Designing an antibody against a Microbulbifer DUF3303 family protein

How does an antibody grip a surface where greasy side chains lie among charges, amides and exposed backbone? Covering nonpolar atoms is generally favorable, but a polar group that loses its water needs a new partner. That is the problem posed by this site, a stretch of helices and strands on a DUF3303 family protein from Microbulbifer.

The target sequence is: MRLMMQILIPVEKGNNAVADGTMAAAMKKFSDLAKPEAAYFFVSEGKRAAIFIFDESDQAKLVQYNEPLFAALNADVRITPVLVADELEGNL

The starting antibody, a pair of heavy and light variable domains, is: VH: EVQLVQSGAEVKKPGASVKVSCKASGYTFTEYLMHWVRQAPGQGLEWIGYIIPQSGTTTYRRKFQGRVTMTADTSTSTVYMELSSLRSEDTAVYYCARRHYYEVYFDYWGQGTLVTVSS VL: DVQVTQSPSSLSASVGDRVTITCRSSQSIKEEFGVYFFSWYLHKPGKAPQLLIYEASDRASGVPDRFSGSGSGTDFTLTISSLQPEDFATYYCQQLQGGVSTFGQGTKVEIK

Co-folded model of the target and the binder:
């Protein structure tokens, strides 16, 4: 199942994590686990934000992916199933 | 193309201050920290500190606290490092070096600025 | 504060030689999630330093395969498998911990 994960990182925690390398480590850990097909980085609601697109059908593994983001970054995480155009067309 | 272009060489007397500039181009300036590193003649690389240009947050090596000030101008994509109360041992080549928020290394460095402190 | 001791301080070698440079940190540099905040740089007089290896073992873009990094905990190694004429330079290791960066004192690699 293709998933979109959106994260928001608190400003103060984000500043500290950028400075000490925690941001880099947490992002690398997530990428190694989830192997996202796309990643986007931006500012939303005045906070550092990211969107990751990845495939995962095992809900228990989402806990594993999210814990580093929660523990290291205090991230707000939202996950939504998504389709690419081909997948959408194949279900019309 | 990524570029970090620093201001020209400076000659200063002991007790003066120097302000070195580092102008960035070819990348999203506000997604990187800017670090400053120096090399005195016959010595190795010595880290001075960093600035996060978007927030103005700074951290300085303890040795330089009270003498160094880093600032950033996001409208010109330029970082400044000012070192005050100069001594002869501050004679060095000063480098700016960028680090991405998601990395722990310095991938591009400025060309260096020679600061000479002499009577 | 963290101290990083680099050895040797200098060495002489010929083109084609295998060169090994080591760094030892006063504190373990493992930060989080098994990621090592440890890098290697090449520096020639009159030029800006150049990144060679990051995260202990990953080559930077455009860096030849003859450069490799390894290590964990407090001990890290840069290896040049077959020294080339352009590799005669000073090499620095660098550690980032708690936002503070520390360089080793450098290793000058000279033509024998």
């Amino acid at each position: 199942m293709r998933l979109m994960m959106q994260i928001l990182i608190p400003v103060e925690k984000g500043n500290n994590a950028v400075a000490d390398g925690t941001m880099a480590a947490a992002m690398k850990k997530f990428s190694d686990l989830a192997k996202p097909e796309a990643a986007y980085f931006f500012v939303s609601e005045g906070k550092r934000a990211a969107i990751f697109i990845f495939d995962e059908s095992d809900q228990a593994k989402l806990v594993q992916y999210n814990e580093p983001l929660f523990a290291a970054l205090n991230a707000d995480v939202r996950i939504t199933p998504v389709l690419v155009a081909d997948e959408l067309e194949g279900n019309l | 193309e990524v570029q970090l272009v620093q201001s020209g060489a400076e000659v200063k007397k002991p007790g003066a201050s120097v302000k070195v500039s580092c102008k960035a181009s070819g990348y999203t300036f506000t997604e990187y920290l800017m670090h400053w590193v120096r090399q005195a003649p016959g010595q190795g690389l010595e880290w001075i500190g960093y600035i996060i240009p978007q927030s103005g947050t700074t951290t300085y090596r303890r040795k330089f606290q009270g003498r160094v000030t880093m600032t950033a101008d996001t409208s010109t994509s330029t970082v400044y490092m000012e070192l005050s109360s100069l001594r002869s041992e501050d004679t060095a080549v000063y480098y700016c070096a960028r680090r991405h928020y998601y990395e722990v290394y310095f991938d591009y460095w400025g060309q260096g600025t020679l600061v000479t402190v002499s009577s | 504060d963290v101290q990083v001791t680099q050895s040797p301080s200098s060495l002489s070698a010929s083109v084609g030689d295998r060169v090994t440079i080591t760094c030892r940190s006063s504190q373990s540099i493992k930060e989080e999630f098994g990621v090592y905040f440890f890098s290697w740089y090449l520096h020639k007089p009159g030029k800006a330093p150049q990144l060679l290896i990051y995260e202990a073992s990953d080559r930077a873009s455009g860096v030849p395969d003859r450069f490799s990094g390894s290590g964990s905990g407090t001990d890290f190694t840069l290896t040049i498998s077959s020294l080339q004429p352009e590799d005669f330079a000073t090499y620095y290791c660098q550690q980032l911990q708690g936002g503070v960066s520390t360089f080793g004192q450098g290793t000058k690699v000279e033509i024998k």

All structures and binding effects here are computed predictions, and experiments might show something different. Numbering runs sequentially along each chain. Antibody residues are marked heavy or light, and unmarked residues belong to the target.

At the start, the third heavy loop, CDR-H3, reaches V18, A19, M23, M27 and F41. The first light loop, CDR-L1, lies along the target from G21 to K29.

What happens with heavy L33I + light F33V + light V35W + light F37N? Predicted affinity decreases sharply. Originally, light F33 rests against A25, A26, K29, P68 and A72, and light F37 covers G21 and A25. The variant cannot be placed reliably, so its contacts are unknown. Losing both rings plausibly uncovers this patch, though the other mutations may contribute.

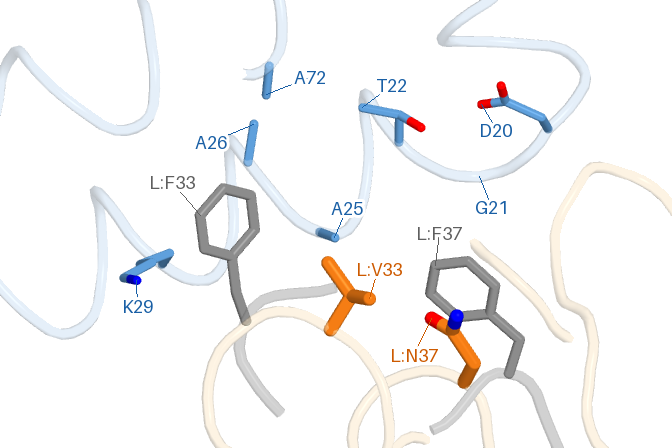
Light F33V and light F37N near G21, A25, A26 and K29, with old side chains gray, new ones orange and target residues blue. Throughout, dashed lines are the polar contacts of just the one model drawn; a bond that most other predictions lack is treated as absent in the text.

How does heavy Y102F + light V35I + light G99S compare with the start? It is predicted to be neutral and is not kept. Heavy F102 meets M23, M27 and F41 just as tyrosine does, suggesting that the hydroxyl adds little on this nonpolar surface. Light I35 stays on A25 and K28, and light S99 settles against A19 without a net benefit.

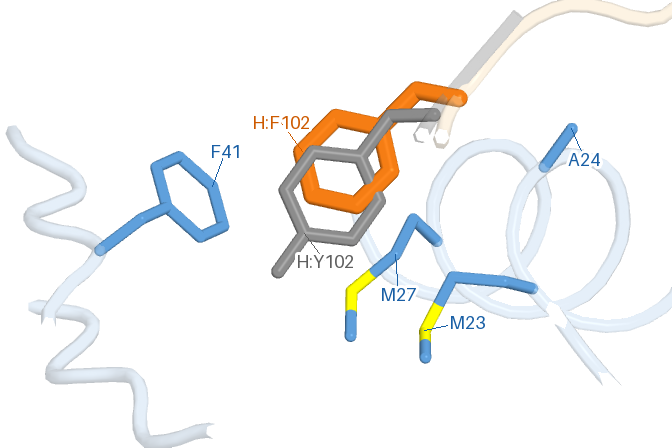
Heavy Y102F beside M23, M27 and F41.

What about heavy R99K + light F38L + light V100I? This is a poorer predicted binder, with no dependable pose. Heavy R99 hydrogen bonds to the backbone of V18 and A19, and lysine's single amine may not reproduce that geometry. Neither light residue starts in steady contact, though changing them could affect loop shape.

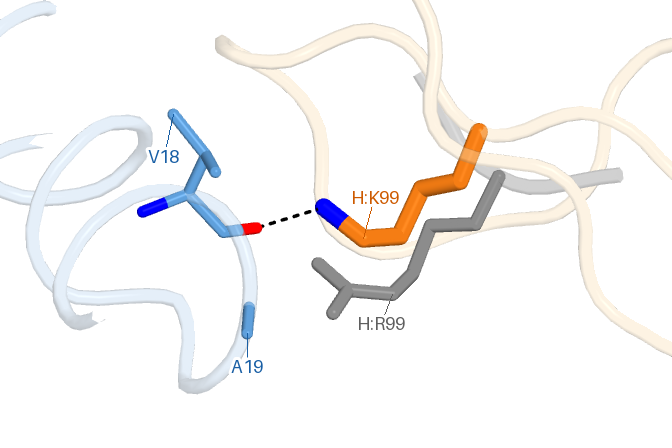
Heavy R99K beside V18 and A19.

Where does heavy Y50L + heavy Y102W + light F33T + light G99Y lead? It is predicted to weaken binding greatly. Threonine cannot cover as much surface as light F33, while larger rings might crowd the M23, M27 and F41 patch or the space by A19 and D20. With the variant's placement uncertain, these remain guesses.

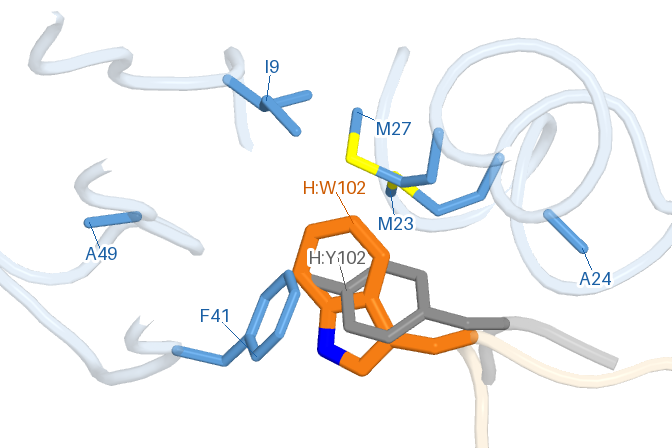
Heavy Y102W near I9, M23, M27 and F41.

What would you expect from heavy Y101W + heavy Y102M + light G99A? Predicted affinity increases. Heavy Y101 packs only against V18, whereas the broader tryptophan also reaches M23 and F41. Flexible heavy M102 gives up M23 but holds M27 and F41, and the methyl of light A99 rests on A19, which glycine only grazes. Better nonpolar packing probably explains the gain, and all three mutations carry forward in the best design so far.

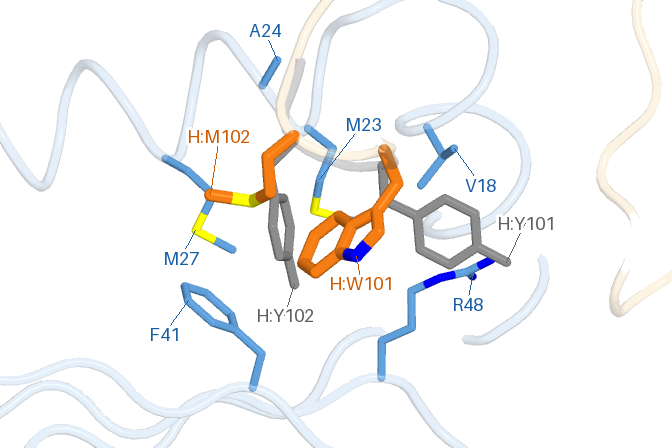
Heavy Y101W and heavy Y102M beside V18, M23, M27 and F41.

On this background, what does heavy L33I + heavy Y50L + light F37I + light L96D do? It is predicted to be strongly deleterious, and no reliable complex emerges. Beforehand, the two heavy residues cover V18 and A19, light F37 covers G21 and A25, and light L96 lies against D20. An aspartate beside D20 could repel it, compounding the loss of two rings.

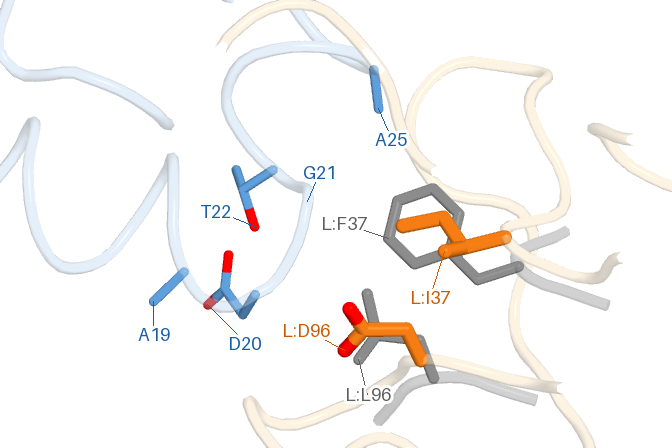
Light F37I and light L96D near D20, G21 and A25.

And heavy W101V + heavy M102N + heavy V104L + light G98T? This is a much poorer predicted binder whose position on the target is unresolved. Valine is far shorter than heavy W101, and asparagine is more polar than heavy M102, so the pair probably suits V18, M23, M27 and F41 less well.

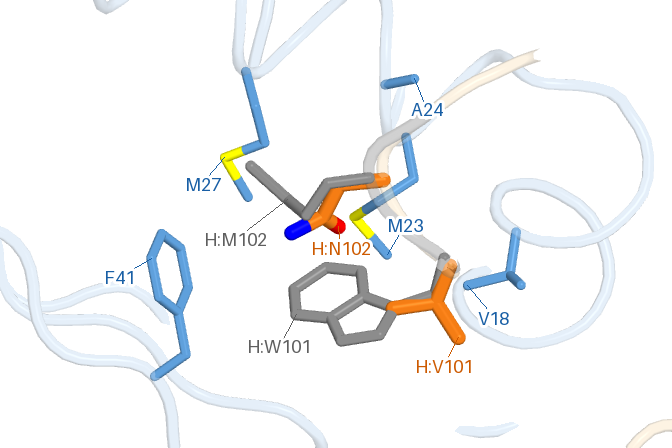
Heavy W101V and heavy M102N near V18, M23, M27 and F41, with the variant laid onto the earlier pose.

How does heavy Q54E + heavy S55N + heavy R99W + heavy E103G fare? It is predicted to strengthen binding greatly. Heavy Q54 has no steady contact, but heavy E54 packs against V11 and hydrogen bonds to N15, which heavy N55 brushes. Heavy W99 gives up arginine's bond to A19, yet keeps one to the V18 backbone and adds packing there, as befits a ring with an NH donor. Heavy position 103 merely grazes the target before and after.

Neighbors shift too. Heavy E31 gains V43, heavy I52 gains N15, heavy L33 moves from V18 to A19, and heavy W101 releases V18 and M23. No single mutation can take the credit, and all four join the best design so far.

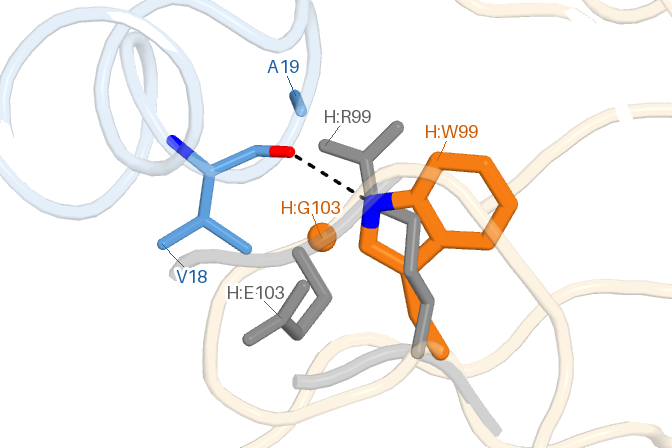
Heavy R99W and heavy E103G near V18 and A19, with the old binder laid onto the new pose.

From there, what follows from heavy N55D + light F33V + light G98Y? Predicted affinity decreases. Light V33 holds none of the patch that phenylalanine spans, and the salt bridges from light E55 and light D58 to K28 disappear. The other mutated positions make only marginal contact, so the missing ring is the likeliest cause.

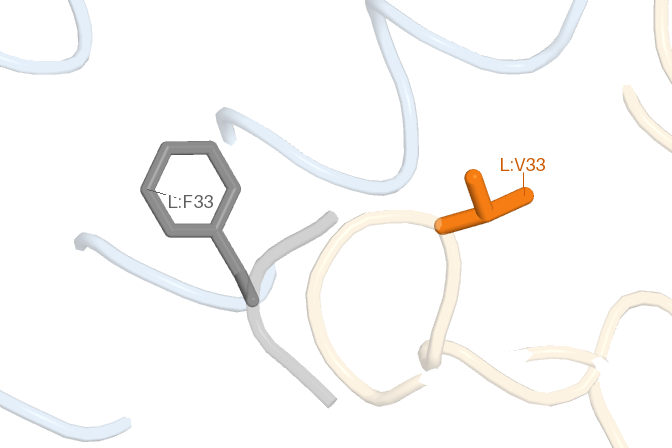
Light F33V, with the old binder laid onto the new pose and no target residue close enough to draw.

What of heavy G103E + light I29V + light V35I? The combination is predicted to be strongly deleterious. Local contacts explain little: light I35 keeps A25 and K28, and the other new residues have no steady partner. Elsewhere, despite some gains, heavy E31 loses V43, heavy E54 its bond to N15, and heavy W99 its packing on V18. Perhaps the small, flexible heavy G103 lets the loop adopt a shape that supports these contacts.

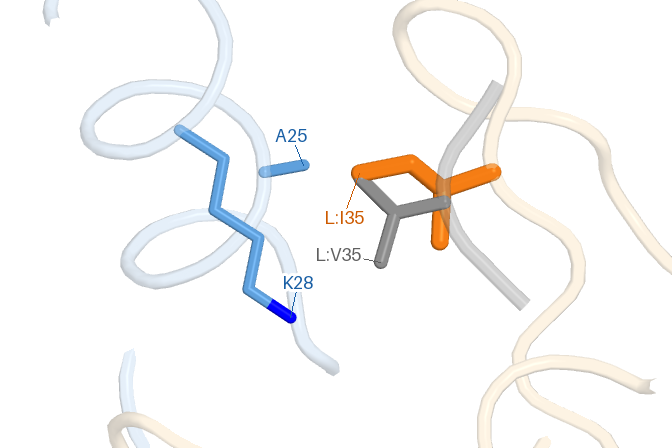
Light V35I beside A25 and K28.

Which way does heavy E31D + heavy M102Y + light G98S + light A99S go? Predicted affinity decreases steeply. The shorter heavy D31 keeps a backbone hydrogen bond with R48 but loses V43, and light S99 only skims A19 and D20, where alanine packs. Heavy Y102 retains M27 and F41. Small packing losses may add up, but they do not fully explain so large a drop.

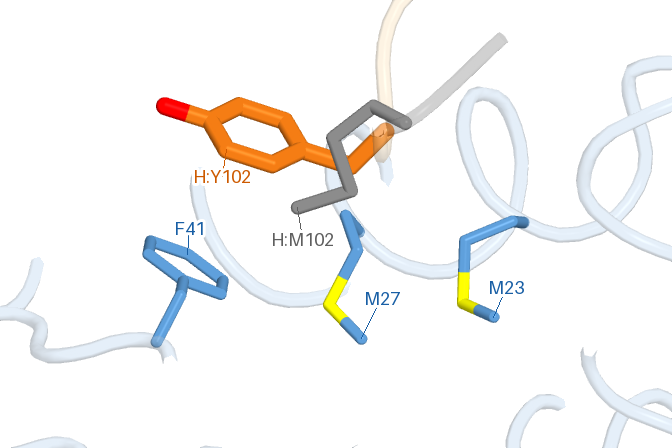
Heavy M102Y near M23, M27 and F41.

What does heavy N55G + light F33A + light L96D + light A99G produce? A much poorer predicted binder. Light A33 retains only K29, light D96 leaves D20, and light G99 loosens from A19 and D20. The heavy E54 bond to N15 and the light E55 bridge to K28 also go. Lost packing and like-charge repulsion at D20 could both contribute.

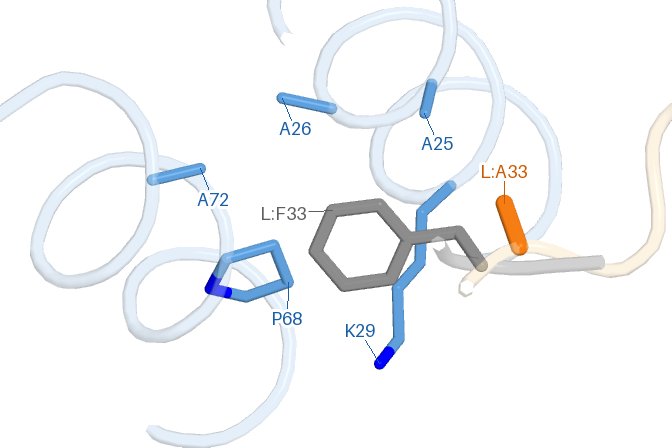
Light F33A near A25, A26, K29, P68 and A72.

How about heavy I52L + heavy E54Q + heavy V104N + light L96V? It is predicted to weaken binding greatly. Heavy L52 and heavy Q54 still engage N15, and heavy N104 picks up A24, but heavy Q54 loses V11 and light V96 loses D20. Heavy W99 also drops its bond to the V18 backbone. New packing by heavy L33 and heavy W101 apparently cannot compensate.

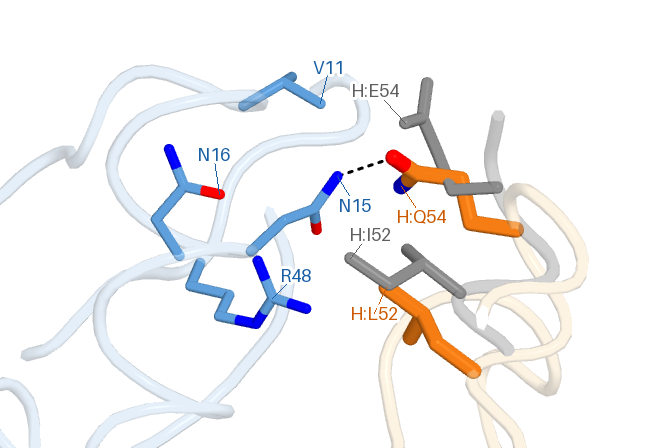
Heavy E54Q and heavy I52L near V11, N15 and N16.

What is the effect of heavy E54L + heavy W101I + light A99S? Predicted affinity decreases sharply. Leucine's side chain cannot hydrogen bond, and heavy L54 leaves both V11 and N15, although heavy N55 takes up a bond to N15. Heavy I101 trades F41 and R48 for V18 and M23, and light S99 loses D20. The cost is probably shared among these changes.

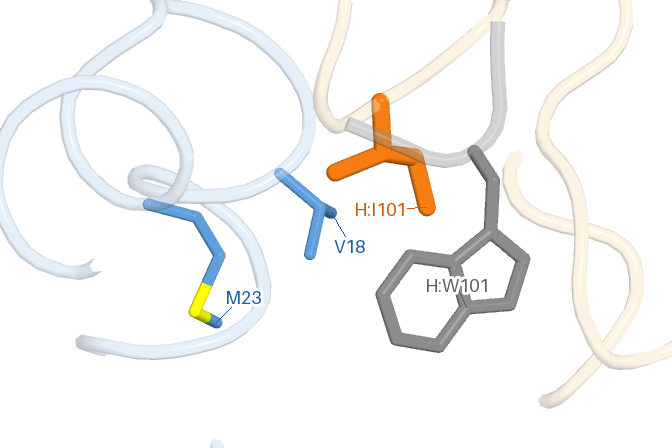
Heavy W101I near V18 and M23, with the old binder laid onto the new pose.

What would heavy W101Y + light E32D + light A99G do? It is predicted to be deleterious. Heavy Y101 keeps R48 but no longer reaches F41, light D32 loses a faint touch on T22 and A25, and light G99 only grazes A19 and D20. Each replacement is smaller, which suggests a looser fit.

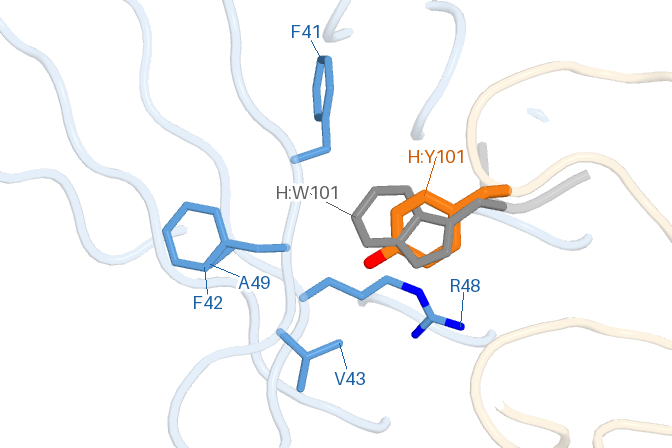
Heavy W101Y near F41, V43 and R48.

Where does heavy Y50R + heavy G103R + light F33Y land? It is a poorer predicted binder. Heavy R50 loosens from A19, and heavy R103 just brushes A24. Light Y33 holds A25, A26 and K29 but loses P68 and A72, perhaps because a hydroxyl is unwelcome in that nonpolar corner. Both K28 salt bridges are lost as well.

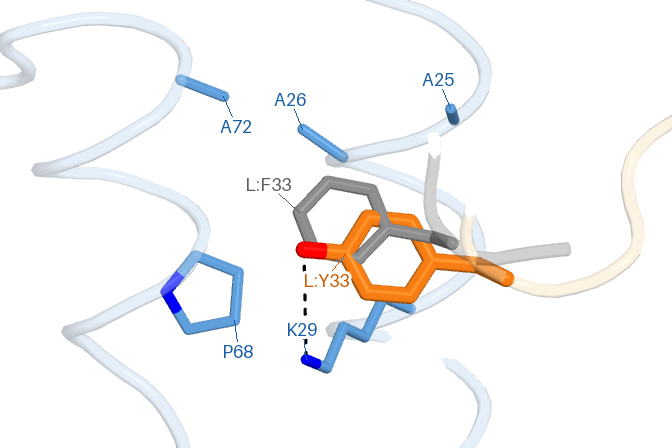
Light F33Y near A25, A26, K29, P68 and A72.

And what of heavy E31D + heavy W101I + light Q97R + light G98D? Predicted affinity decreases. Heavy D31 keeps V43 this time, so its reach seems to depend on context. Heavy I101 meets V43 and R48 but misses F41. The new light charges find no steady target partner, and light E55 loses its bridge to K28. The losses at F41 and K28 are plausible causes.

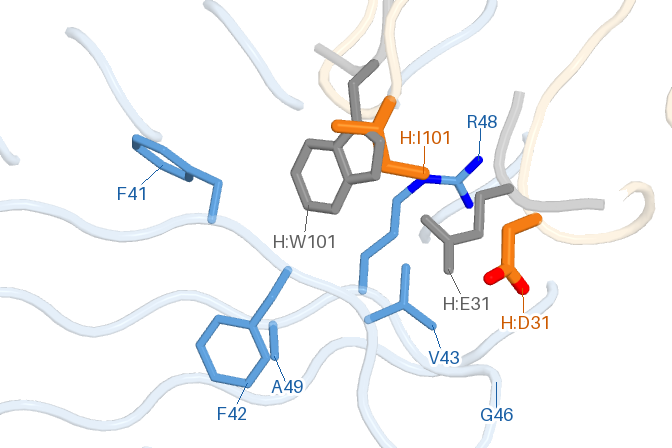
Heavy W101I and heavy E31D near F41, V43 and R48.

What happens with heavy E31G + light F33V + light F37L + light A99F? It is predicted to weaken binding. Heavy G31 keeps the backbone bond with R48 but cedes V43 to heavy T28, while light F99 still covers A19 and D20. Light V33 only skims A25, and light L37 holds G21 alone, again suggesting that aliphatic side chains cover this helix less well than rings.

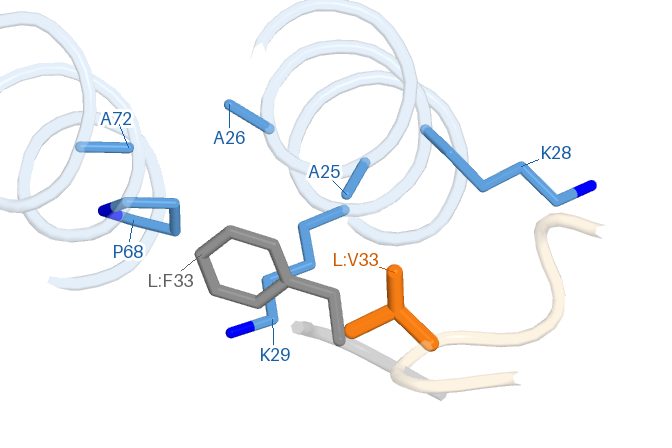
Light F33V near A25, K29, P68 and A72.

The best design overall, a far better predicted binder than the start, carries heavy Q54E + heavy S55N + heavy R99W + heavy Y101W + heavy Y102M + heavy E103G + light G99A.

Its sequence is: VH: EVQLVQSGAEVKKPGASVKVSCKASGYTFTEYLMHWVRQAPGQGLEWIGYIIPENGTTTYRRKFQGRVTMTADTSTSTVYMELSSLRSEDTAVYYCARWHWMGVYFDYWGQGTLVTVSS VL: DVQVTQSPSSLSASVGDRVTITCRSSQSIKEEFGVYFFSWYLHKPGKAPQLLIYEASDRASGVPDRFSGSGSGTDFTLTISSLQPEDFATYYCQQLQGAVSTFGQGTKVEIK

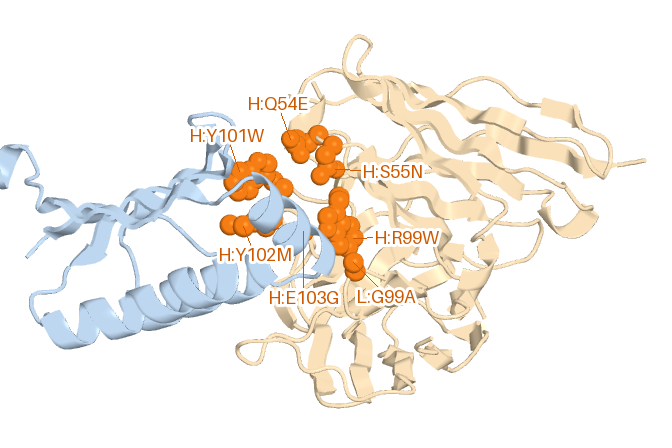
The whole final complex, with the target pale blue, the binder pale orange and side chains that differ from the start as orange spheres.

So what does this target want? Because mutations always come in groups, the preference at any one position is an inference. On the heavy side, the predictions favor large nonpolar side chains: heavy W99 packing on V18 and bonding to its backbone, heavy W101 against F41 and R48, and heavy M102 against M27 and F41, with glycine at heavy position 103. Around them, heavy L33 and heavy Y50 cover A19, heavy I52 and heavy E54 engage N15, and heavy E31 reaches V43 and R48.

On the light side, they favor phenylalanines at light positions 33 and 37 over the alanine-rich helical surface, acidic light E55 and light D58 facing K28, and nonpolar light L96 and light A99 by D20. They disfavor variants that shrink the contacting rings, add a hydroxyl to light F33, put aspartate at light position 96, or give heavy position 103 a long charged side chain alongside heavy W99. Even conservative swaps deserve caution, since predicted losses often come with broken contacts elsewhere in the interface.